# Editing a helical minibinder against ribosomal protein bS20

The target was small ribosomal subunit protein bS20 from Myxococcia, possibly one domain of it: MATHKQALKRHRQSVGRAERNNYYKATMRTYIKAARLDLANGDKDAAGESVARVSRYLDRVASRGVIPKLRASRVKSRLNKALAAL

The starting binder had 73 residues: GGMSEEEKEEALERIRKARKQVEEKFKELEEALLRFLKSGSKYDKVRVENAVDDVGWALDDLLEAIRDAIEAQ

Predicted structure:
Amino acid sequence: MATHKQALKRHRQSVGRAERNNYYKATMRTYIKAARLDLANGDKDAAGESVARVSRYLDRVASRGVIPKLRASRVKSRLNKALAAL
Amino acid sequence: GGMSEEEKEEALERIRKARKQVEEKFKELEEALLRFLKSGSKYDKVRVENAVDDVGWALDDLLEAIRDAIEAQ
């Protein structure tokens, strides 16, 4: 009985965490797509701003455990390389 | 312990939905890649890059759903 109550609490907490993380992930995806579009357009000023915005957001969501830190680092690296090539 | 039958069904539904998302993102990646291979355009290349990321995030979501179910059981 106590074990079943612990399992129920753990399950509900994981569902709530997944829903909250989905919100952060959706914002992250939007920022990445916007940065890639700015980079493809070749607009150095716009791309500089959007890459900086998504880089800060990736650090935030990684520090909160929403995505793995390695995932965040890899995305930032690719975006910064593309920015430097403009 | 363990989850009730209702909680097991919720966990399985979350996993099923996440698996469907992985399948959808792979289809989108294939379509984007075929479009880029026809056009060679830099904007179609961006669509492929976005589709690659979307597959990765969908896989992460699926694996997280599975791990959450294991941990709750």
């Amino acid at each position: 009985m106590a074990t079943h109550k612990q399992a129920l609490k753990r399950h509900r907490q994981s569902v709530g965490r997944a829903e909250r993380n989905n919100y952060y992930k959706a914002t992250m995806r939007t920022y990445i797509k916007a940065a890639r579009l700015d980079l493809a357009n070749g607009d150095k000023d716009a791309a500089g701003e959007s890459v900086a915005r998504v880089s800060r957001y990736l650090d935030r969501v990684a520090s909160r455990g929403v995505i793995p830190k390695l995932r965040a680092s890899r995305v930032k690296s690719r975006l910064n390389k593309a920015l430097a090539a403009l | 312990g363990g989850m009730s039958e209702e909680e097991k069904e919720e966990a399985l539904e979350r996993i099923r939905k996440a698996r469907k998302q992985v399948e959808e993102k792979f289809k989108e990646l294939e379509e984007a890649l075929l479009r880029f291979l026809k056009s060679g355009s830099k904007y179609d290349k961006v669509r492929v890059e976005n589709a690659v990321d979307d597959v990765g995030w969908a896989l992460d979501d699926l694996l997280e759903a599975i791990r959450d179910a294991i941990e709750a059981q």

The site was mostly helical and rich in positive charge. Binder helix 2 set acidic side chains against target K25, R36 and R71, and aromatic ones against target M28 and L37. Binder helix 1 met target L8 and H11, near the target's N-terminus.

All structures and binding effects here were computed, not measured. Each mutant was compared with the best design so far, called the template. Edited residues always belong to the binder.

## 1. K42→V, N50→W, W57→Q, D60→T

Along helix 2, K42 touched target A40, N50 met target K33 and R36, W57 lay against target M28, R29 and R71, and D60 formed a salt bridge with that same R71. The predicted effect was negative. No reliable pose emerged, so no single edit could be blamed.

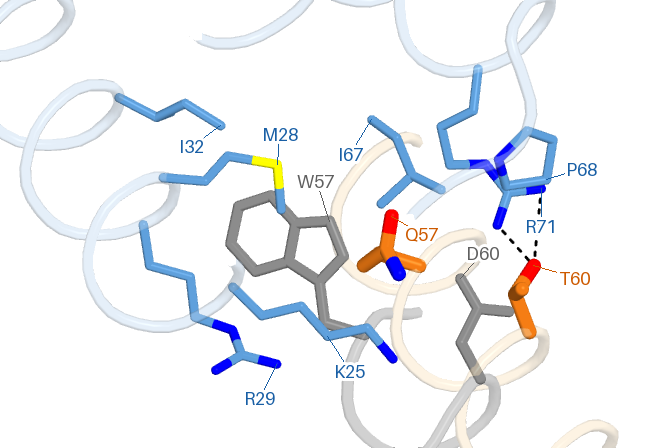
W57→Q and D60→T near target M28, R29 and R71, with old side chains gray, new ones orange and target residues blue. These views use one predicted model apiece and draw its polar contacts as dashes; the text goes by what most predictions agree on, which may be fewer bonds.

## 2. N50→L

N50 rested against target K33 and hydrogen-bonded to target R36. Leucine was predicted to weaken binding. The mutant could not be placed with confidence; perhaps this template depended on the hydrogen bond, which leucine's side chain cannot make.

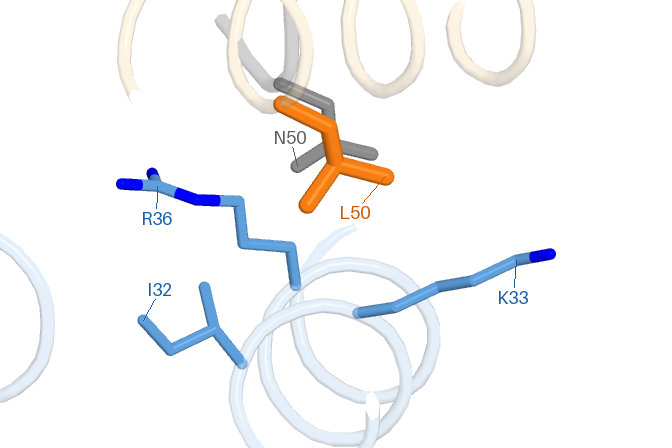
N50→L beside target I32, K33 and R36.

## 3. Y43→G, E49→D, D60→L, E71→M

On helix 2, Y43 contacted target L37, A40 and N41, E49 and D60 paired with target R36 and R71 respectively, and E71 grazed target R10. The mutant was computed to be highly unfavorable. Its pose was uncertain, though removing a ring and disturbing two charge pairs could each have contributed.

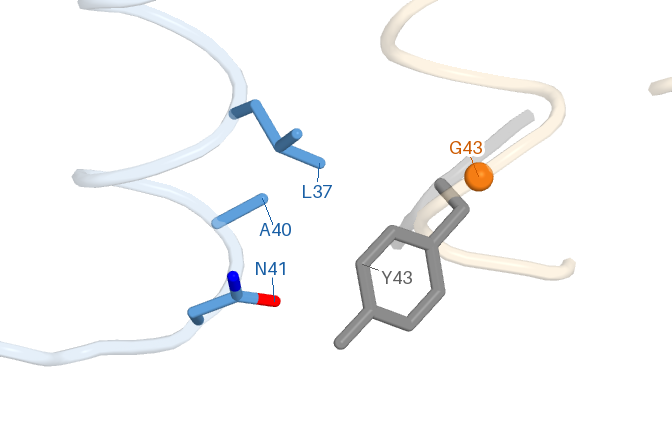
Y43→G beside target L37, A40 and N41.

## 4. G2→S, W57→H

G2, in the opening loop, brushed target T3, H4 and A7, while W57 covered target M28, R29 and R71. Predicted binding was sharply reduced. No dependable pose was found. The smaller, more polar histidine may have suited that patch poorly, but its effect was not isolated.

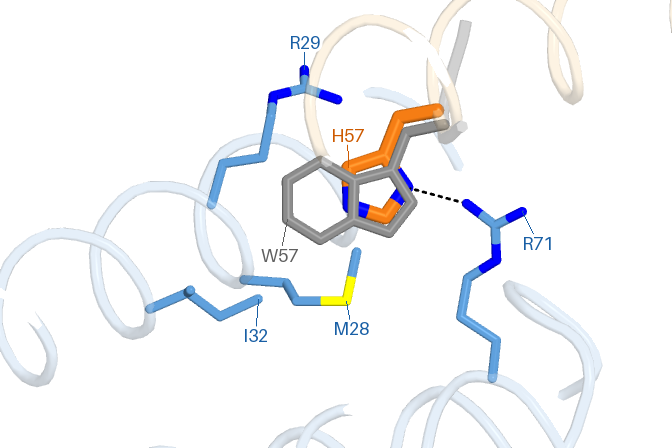
W57→H among target M28, R29, I32 and R71.

## 5. E7→L

E7, on helix 1, lay against target L8 and H11. The edit was predicted to strengthen binding, and the mutant became the template. L7 kept both neighbors, although binder G56 lost a backbone hydrogen bond to target R71. A nonpolar side chain probably suited a spot where glutamate had no salt bridge.

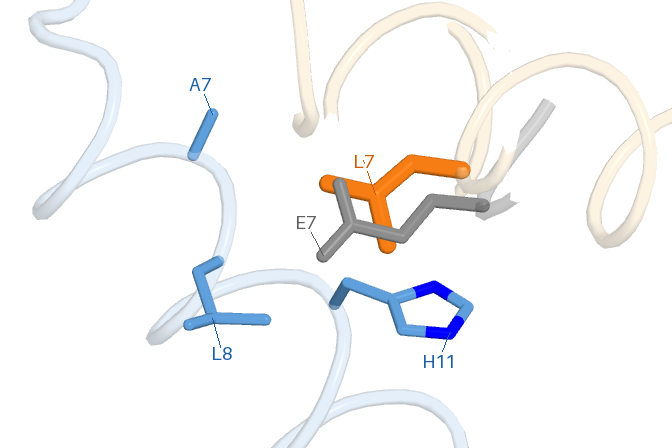
E7→L beside target A7, L8 and H11.

## 6. W57→F

W57 spread its double ring over target M28, R29 and R71. Phenylalanine was computed to be favorable and was carried forward. F57 kept those partners and added target I32, while binder G56 regained its bond to target R71 and binder D60 reached target P68. The compact, wholly nonpolar ring probably fitted this patch more closely.

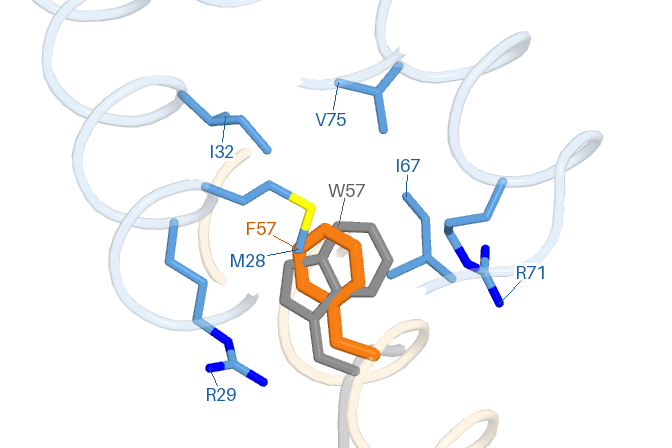
W57→F among target M28, R29, I32, I67 and R71.

## 7. K42→E, E49→D, D60→E, Q73→F

K42 hydrogen-bonded to the backbone of target A40, E49 paired with target R36, D60 met target P68 and R71, and terminal Q73 skimmed target A2. These edits were predicted to be very damaging. The binder shifted: E42 and F73 had no stable partners, D49 moved to target R78, and E60 kept the salt bridge. Binder Y43 also left target L37 and N41, suggesting that this end of helix 2 had loosened.

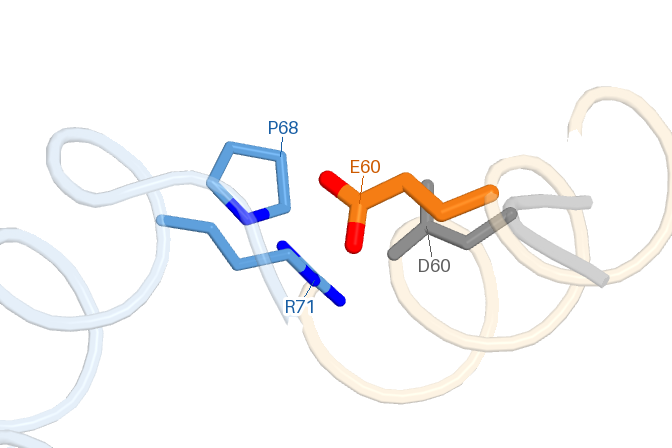
D60→E beside target P68 and R71.

## 8. S4→E, V46→P, N50→H, D60→V

Loop residue S4 grazed target H4, V46 and N50 both met target R36, and D60 touched target P68 and R71. The predicted effect was strongly negative. The binder adopted a different pose, with H50 on target R56, V60 on target R20, Y23 and Y24, and no lasting contact for E4 or P46. Proline may have distorted helix 2, and valine could not preserve the salt bridge.

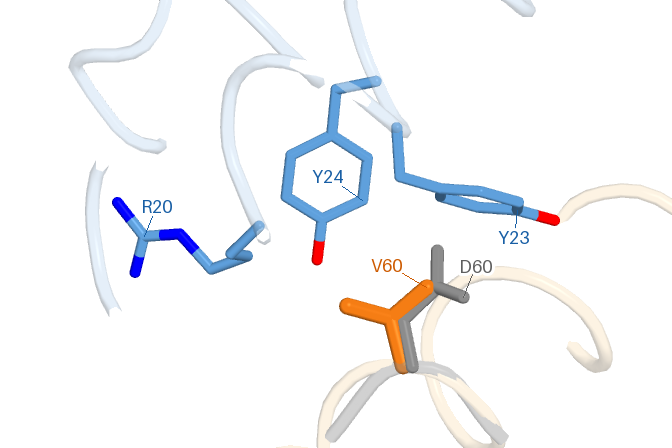
D60→V near target R20, Y23 and Y24, with the template laid onto the mutant's pose.

## 9. N50→L

In a template now carrying L7 and F57, N50 still touched target K33 and hydrogen-bonded to target R36. Predicted binding was essentially unchanged, and the edit was not kept. L50 lay against target I32, K33 and R36, and binder D54 gained a salt bridge to target R29, but binder E64 lost one to target K25. Gains and losses may have cancelled. The contrast with mutant 2 showed that an edit's effect can depend on its template.

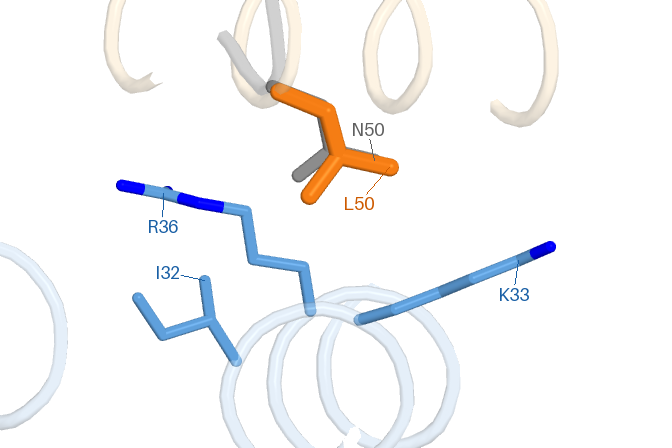
N50→L with target I32, K33 and R36.

## 10. Y43→Q, E49→Q

Y43 leaned on target L37 and A40 and hydrogen-bonded to target N41, while E49 formed a salt bridge with target R36. The pair was predicted to weaken binding greatly. Q43 found no steady partner, Q49 touched target R36 without the charge pairing, and binder K42 left target A40. The missing ring, the missing charge or both could have been responsible.

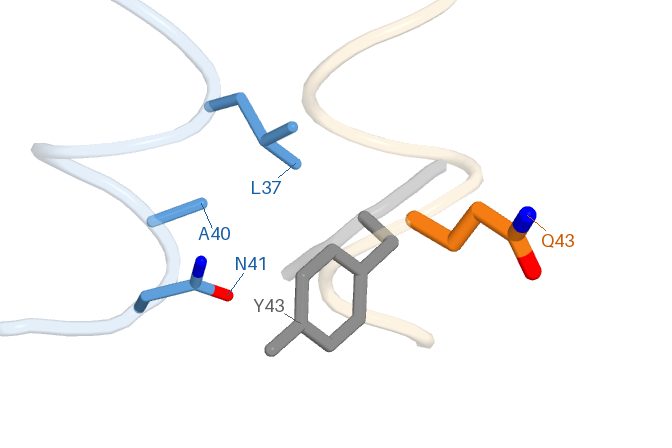
Y43→Q beside target L37, A40 and N41.

## 11. Q21→K, N50→D, D53→G, E64→Q

Q21, on helix 1, had no regular target contact. N50 and D53 both engaged target R36, and E64 paired with target R17 and K25. This combination was computed to be very unfavorable, and it gave no trustworthy pose. Glycine at 53 was a plausible contributor, since it removes a carboxylate and tends to destabilize helices.

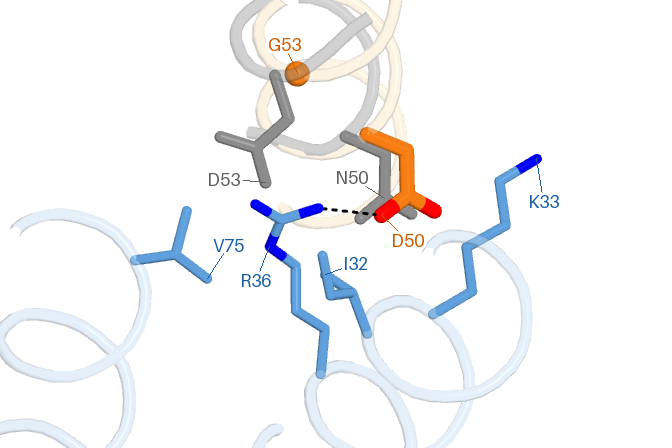
N50→D and D53→G near target I32, K33, R36 and V75.

## 12. A11→I, E71→D

A11 on helix 1 only just reached target H11, and E71, late in helix 2, brushed target R10. Predicted binding was improved, and both edits entered the template. I11 settled against target H11, and D71 made a backbone hydrogen bond to target R10. Binder S4 and L7 also gained contacts with target H4, although binder R14 came near the like-charged target R17. Isoleucine may have filled a gap, but neither edit was tested alone.

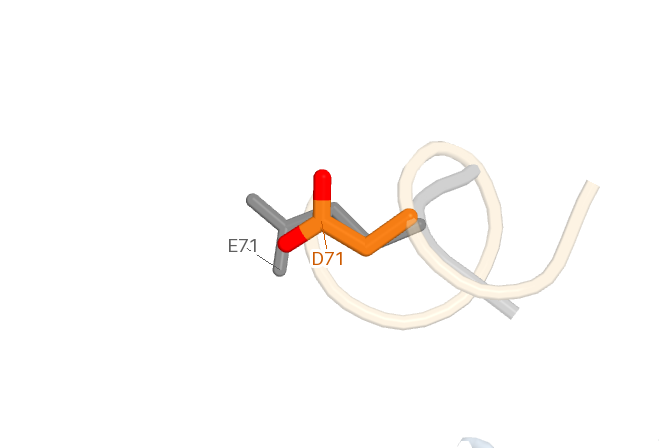
E71→D, with no target residue near enough to be drawn.

## 13. I11→H

Binder I11 sat against the ring of target H11. Histidine was predicted to be damaging. It hydrogen-bonded to that target histidine, and binder G2 gained a backbone bond to target A2, but binder S4 and L7 lost their contacts with target H4. Nonpolar packing seemed to be worth more here than a hydrogen bond.

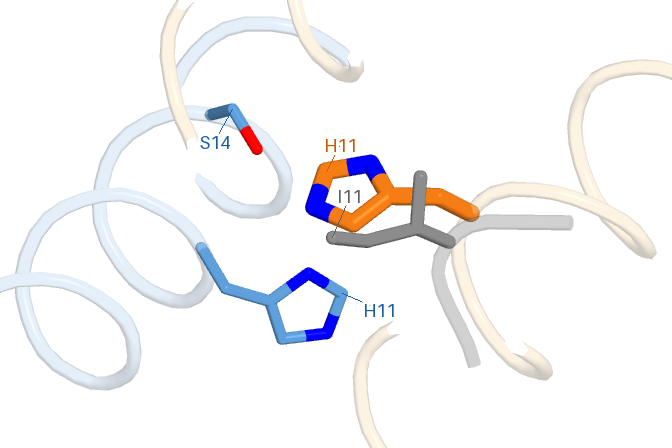
Binder I11→H beside target H11 and S14.

## 14. Q21→K, N50→L, G56→N, E64→Q

Q21 still lacked a partner, N50 hydrogen-bonded to target R36, the G56 backbone bonded to target R71, and E64 paired with target R17 and K25. The predicted effect was positive, and all four edits were carried forward.

L50 lay against target I32, K33 and R36, and N56 against target R71, while K21 and Q64 made no steady contact. Binder V46, D54 and F57 gained target L37, R29 and I67 respectively. Contacts with target A40 disappeared, as did the close approach of binder R14 to target R17. Broader nonpolar packing may have outweighed the lost polar bonds, but the credit belonged to the set.

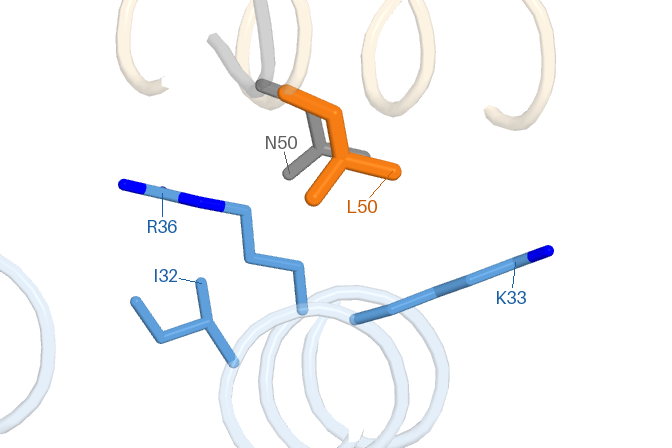
N50→L among target I32, K33 and R36.

## 15. D61→W

D61, on helix 2, formed a salt bridge with target K25. Predicted binding was greatly reduced. W61 lay on target A18 and N22 instead, while binder L7 lost target H4 and binder Q73 lost target A2. A bulky ring apparently could not replace the charge pair, and may have disturbed the fit farther away.

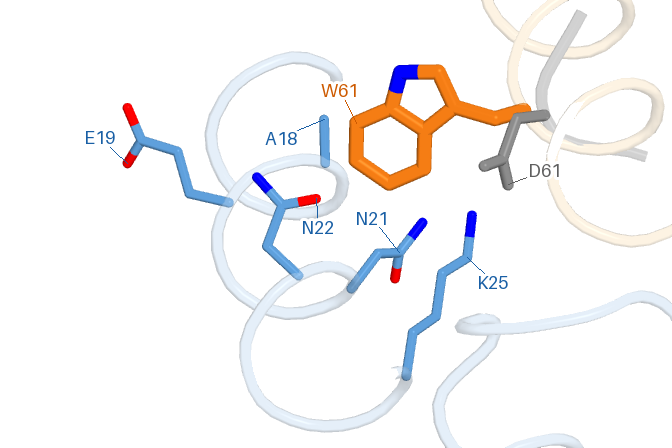
D61→W near target A18, N22 and K25.

## 16. D60→E

D60 touched target P68 and paired with target R71. Lengthening it by one carbon was computed to be unfavorable. E60 kept both interactions and added packing against target R71, but binder L50 lost target I32. The local contacts did not explain the result, though the longer acid may have nudged the helix.

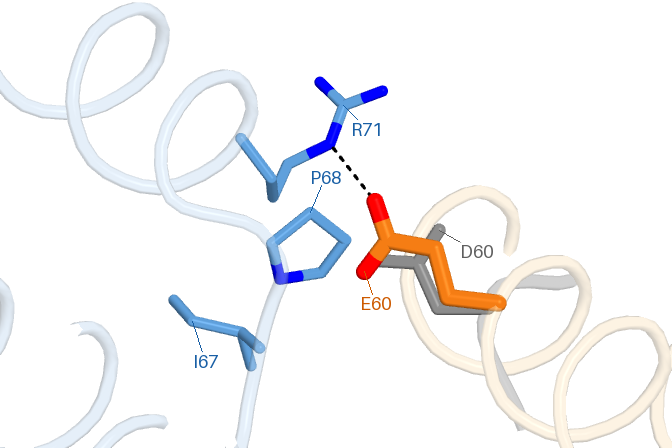
D60→E beside target I67, P68 and R71.

## 17. Y43→F, D60→G

Y43 rested on target L37 and hydrogen-bonded to target N41, while D60 met target P68 and R71. Together the edits were predicted to be severely damaging, and the pose was left uncertain. Losing the tyrosine hydroxyl, losing the carboxylate or making the helix more flexible could each have mattered.

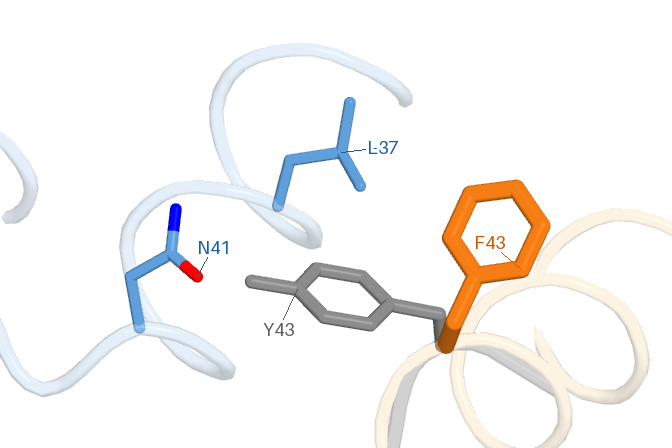
Y43→F beside target L37 and N41, with the mutant laid onto the template's pose.

## 18. E49→D, F57→N, D60→M, D61→Q

E49, D60 and D61 formed salt bridges with target R36, R71 and K25 respectively, and F57 nestled among target M28, I32, I67 and R71. The predicted effect was large and negative. In a shifted pose, D49 kept its bridge, but N57 touched only target R29, M60 had no stable partner and Q61 merely grazed target N22. The helix had probably lost both nonpolar and electrostatic support.

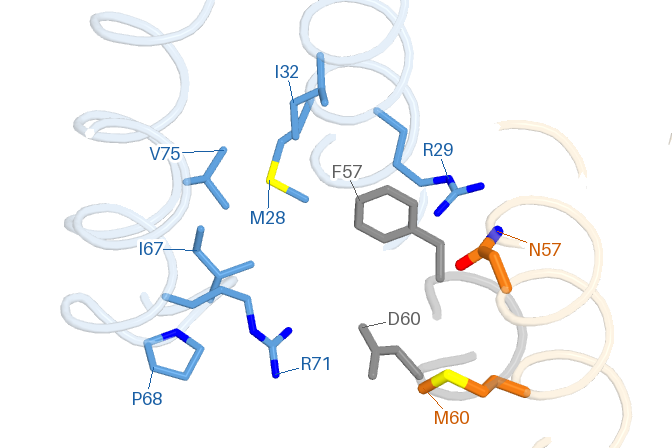
F57→N and D60→M near target M28, R29, I32, P68 and R71.

## 19. N56→E

N56, on helix 2, lay against target R71. Glutamate was predicted to be tolerated, with no clear gain, so the template stayed. E56 kept that contact and formed salt bridges with target R71 and R78. The cost of drawing charged groups out of water may have offset their attraction.

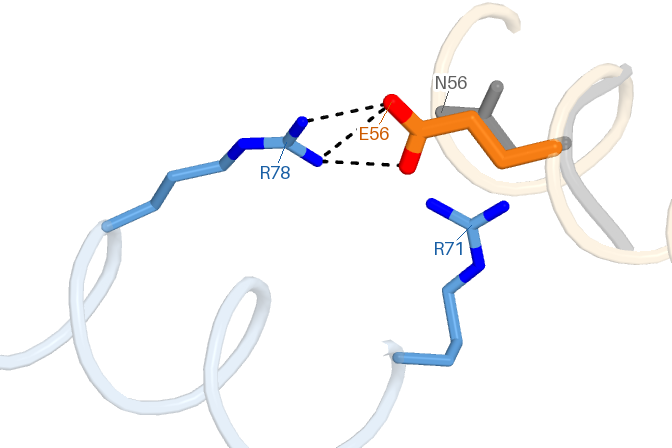
N56→E beside target R71 and R78.

## What this target wants from a binder

The best design was mutant 14, with predicted binding far better than at the start: GGMSEELKEEILERIRKARKKVEEKFKELEEALLRFLKSGSKYDKVRVELAVDDVNFALDDLLQAIRDAIDAQ

It carried E7→L, A11→I, Q21→K, N50→L, G56→N, W57→F, E64→Q and E71→D.

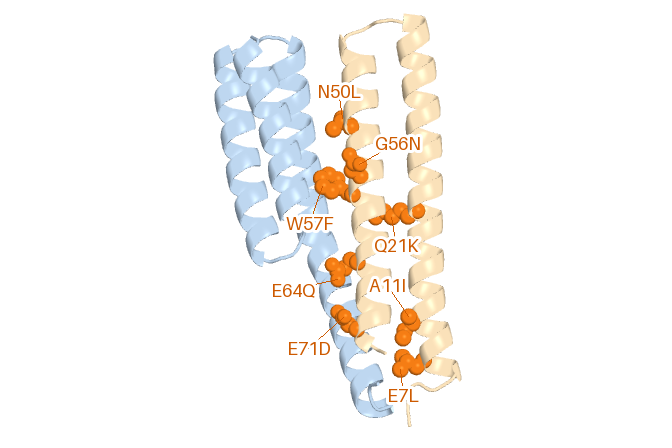
The final complex, with the target pale blue, the binder pale orange and side chains that differ from the start as orange spheres.

The predictions favored nonpolar side chains in two regions. On binder helix 1, L7 and I11 covered the area around target L8 and H11. On helix 2, F57 sat among target M28, I32 and I67, with binder L50 and V46 extending the packing toward target L37. Only L7 and F57 were introduced as favorable single edits, and the effect of L50 depended on context. Binder Y43 offered a ring to target L37 and a hydrogen bond to target N41, although it was never edited alone.

Around this packing, the predictions favored keeping acids opposite the target's bases: binder E49 and D53 at target R36, binder D54 at target R29, a short aspartate at binder position 60 for target R71, and binder D61 at target K25. Single edits supported only the last two directly. Not every salt bridge was needed, since the best design did without those of binder E64, and new ones at position 56 brought no predicted gain.

The predictions argued against histidine at binder position 11, glutamate at 60 and tryptophan at 61. Less directly, from combined edits, they disfavored polar replacements at 57 and new glycines or prolines along the binding face of helix 2.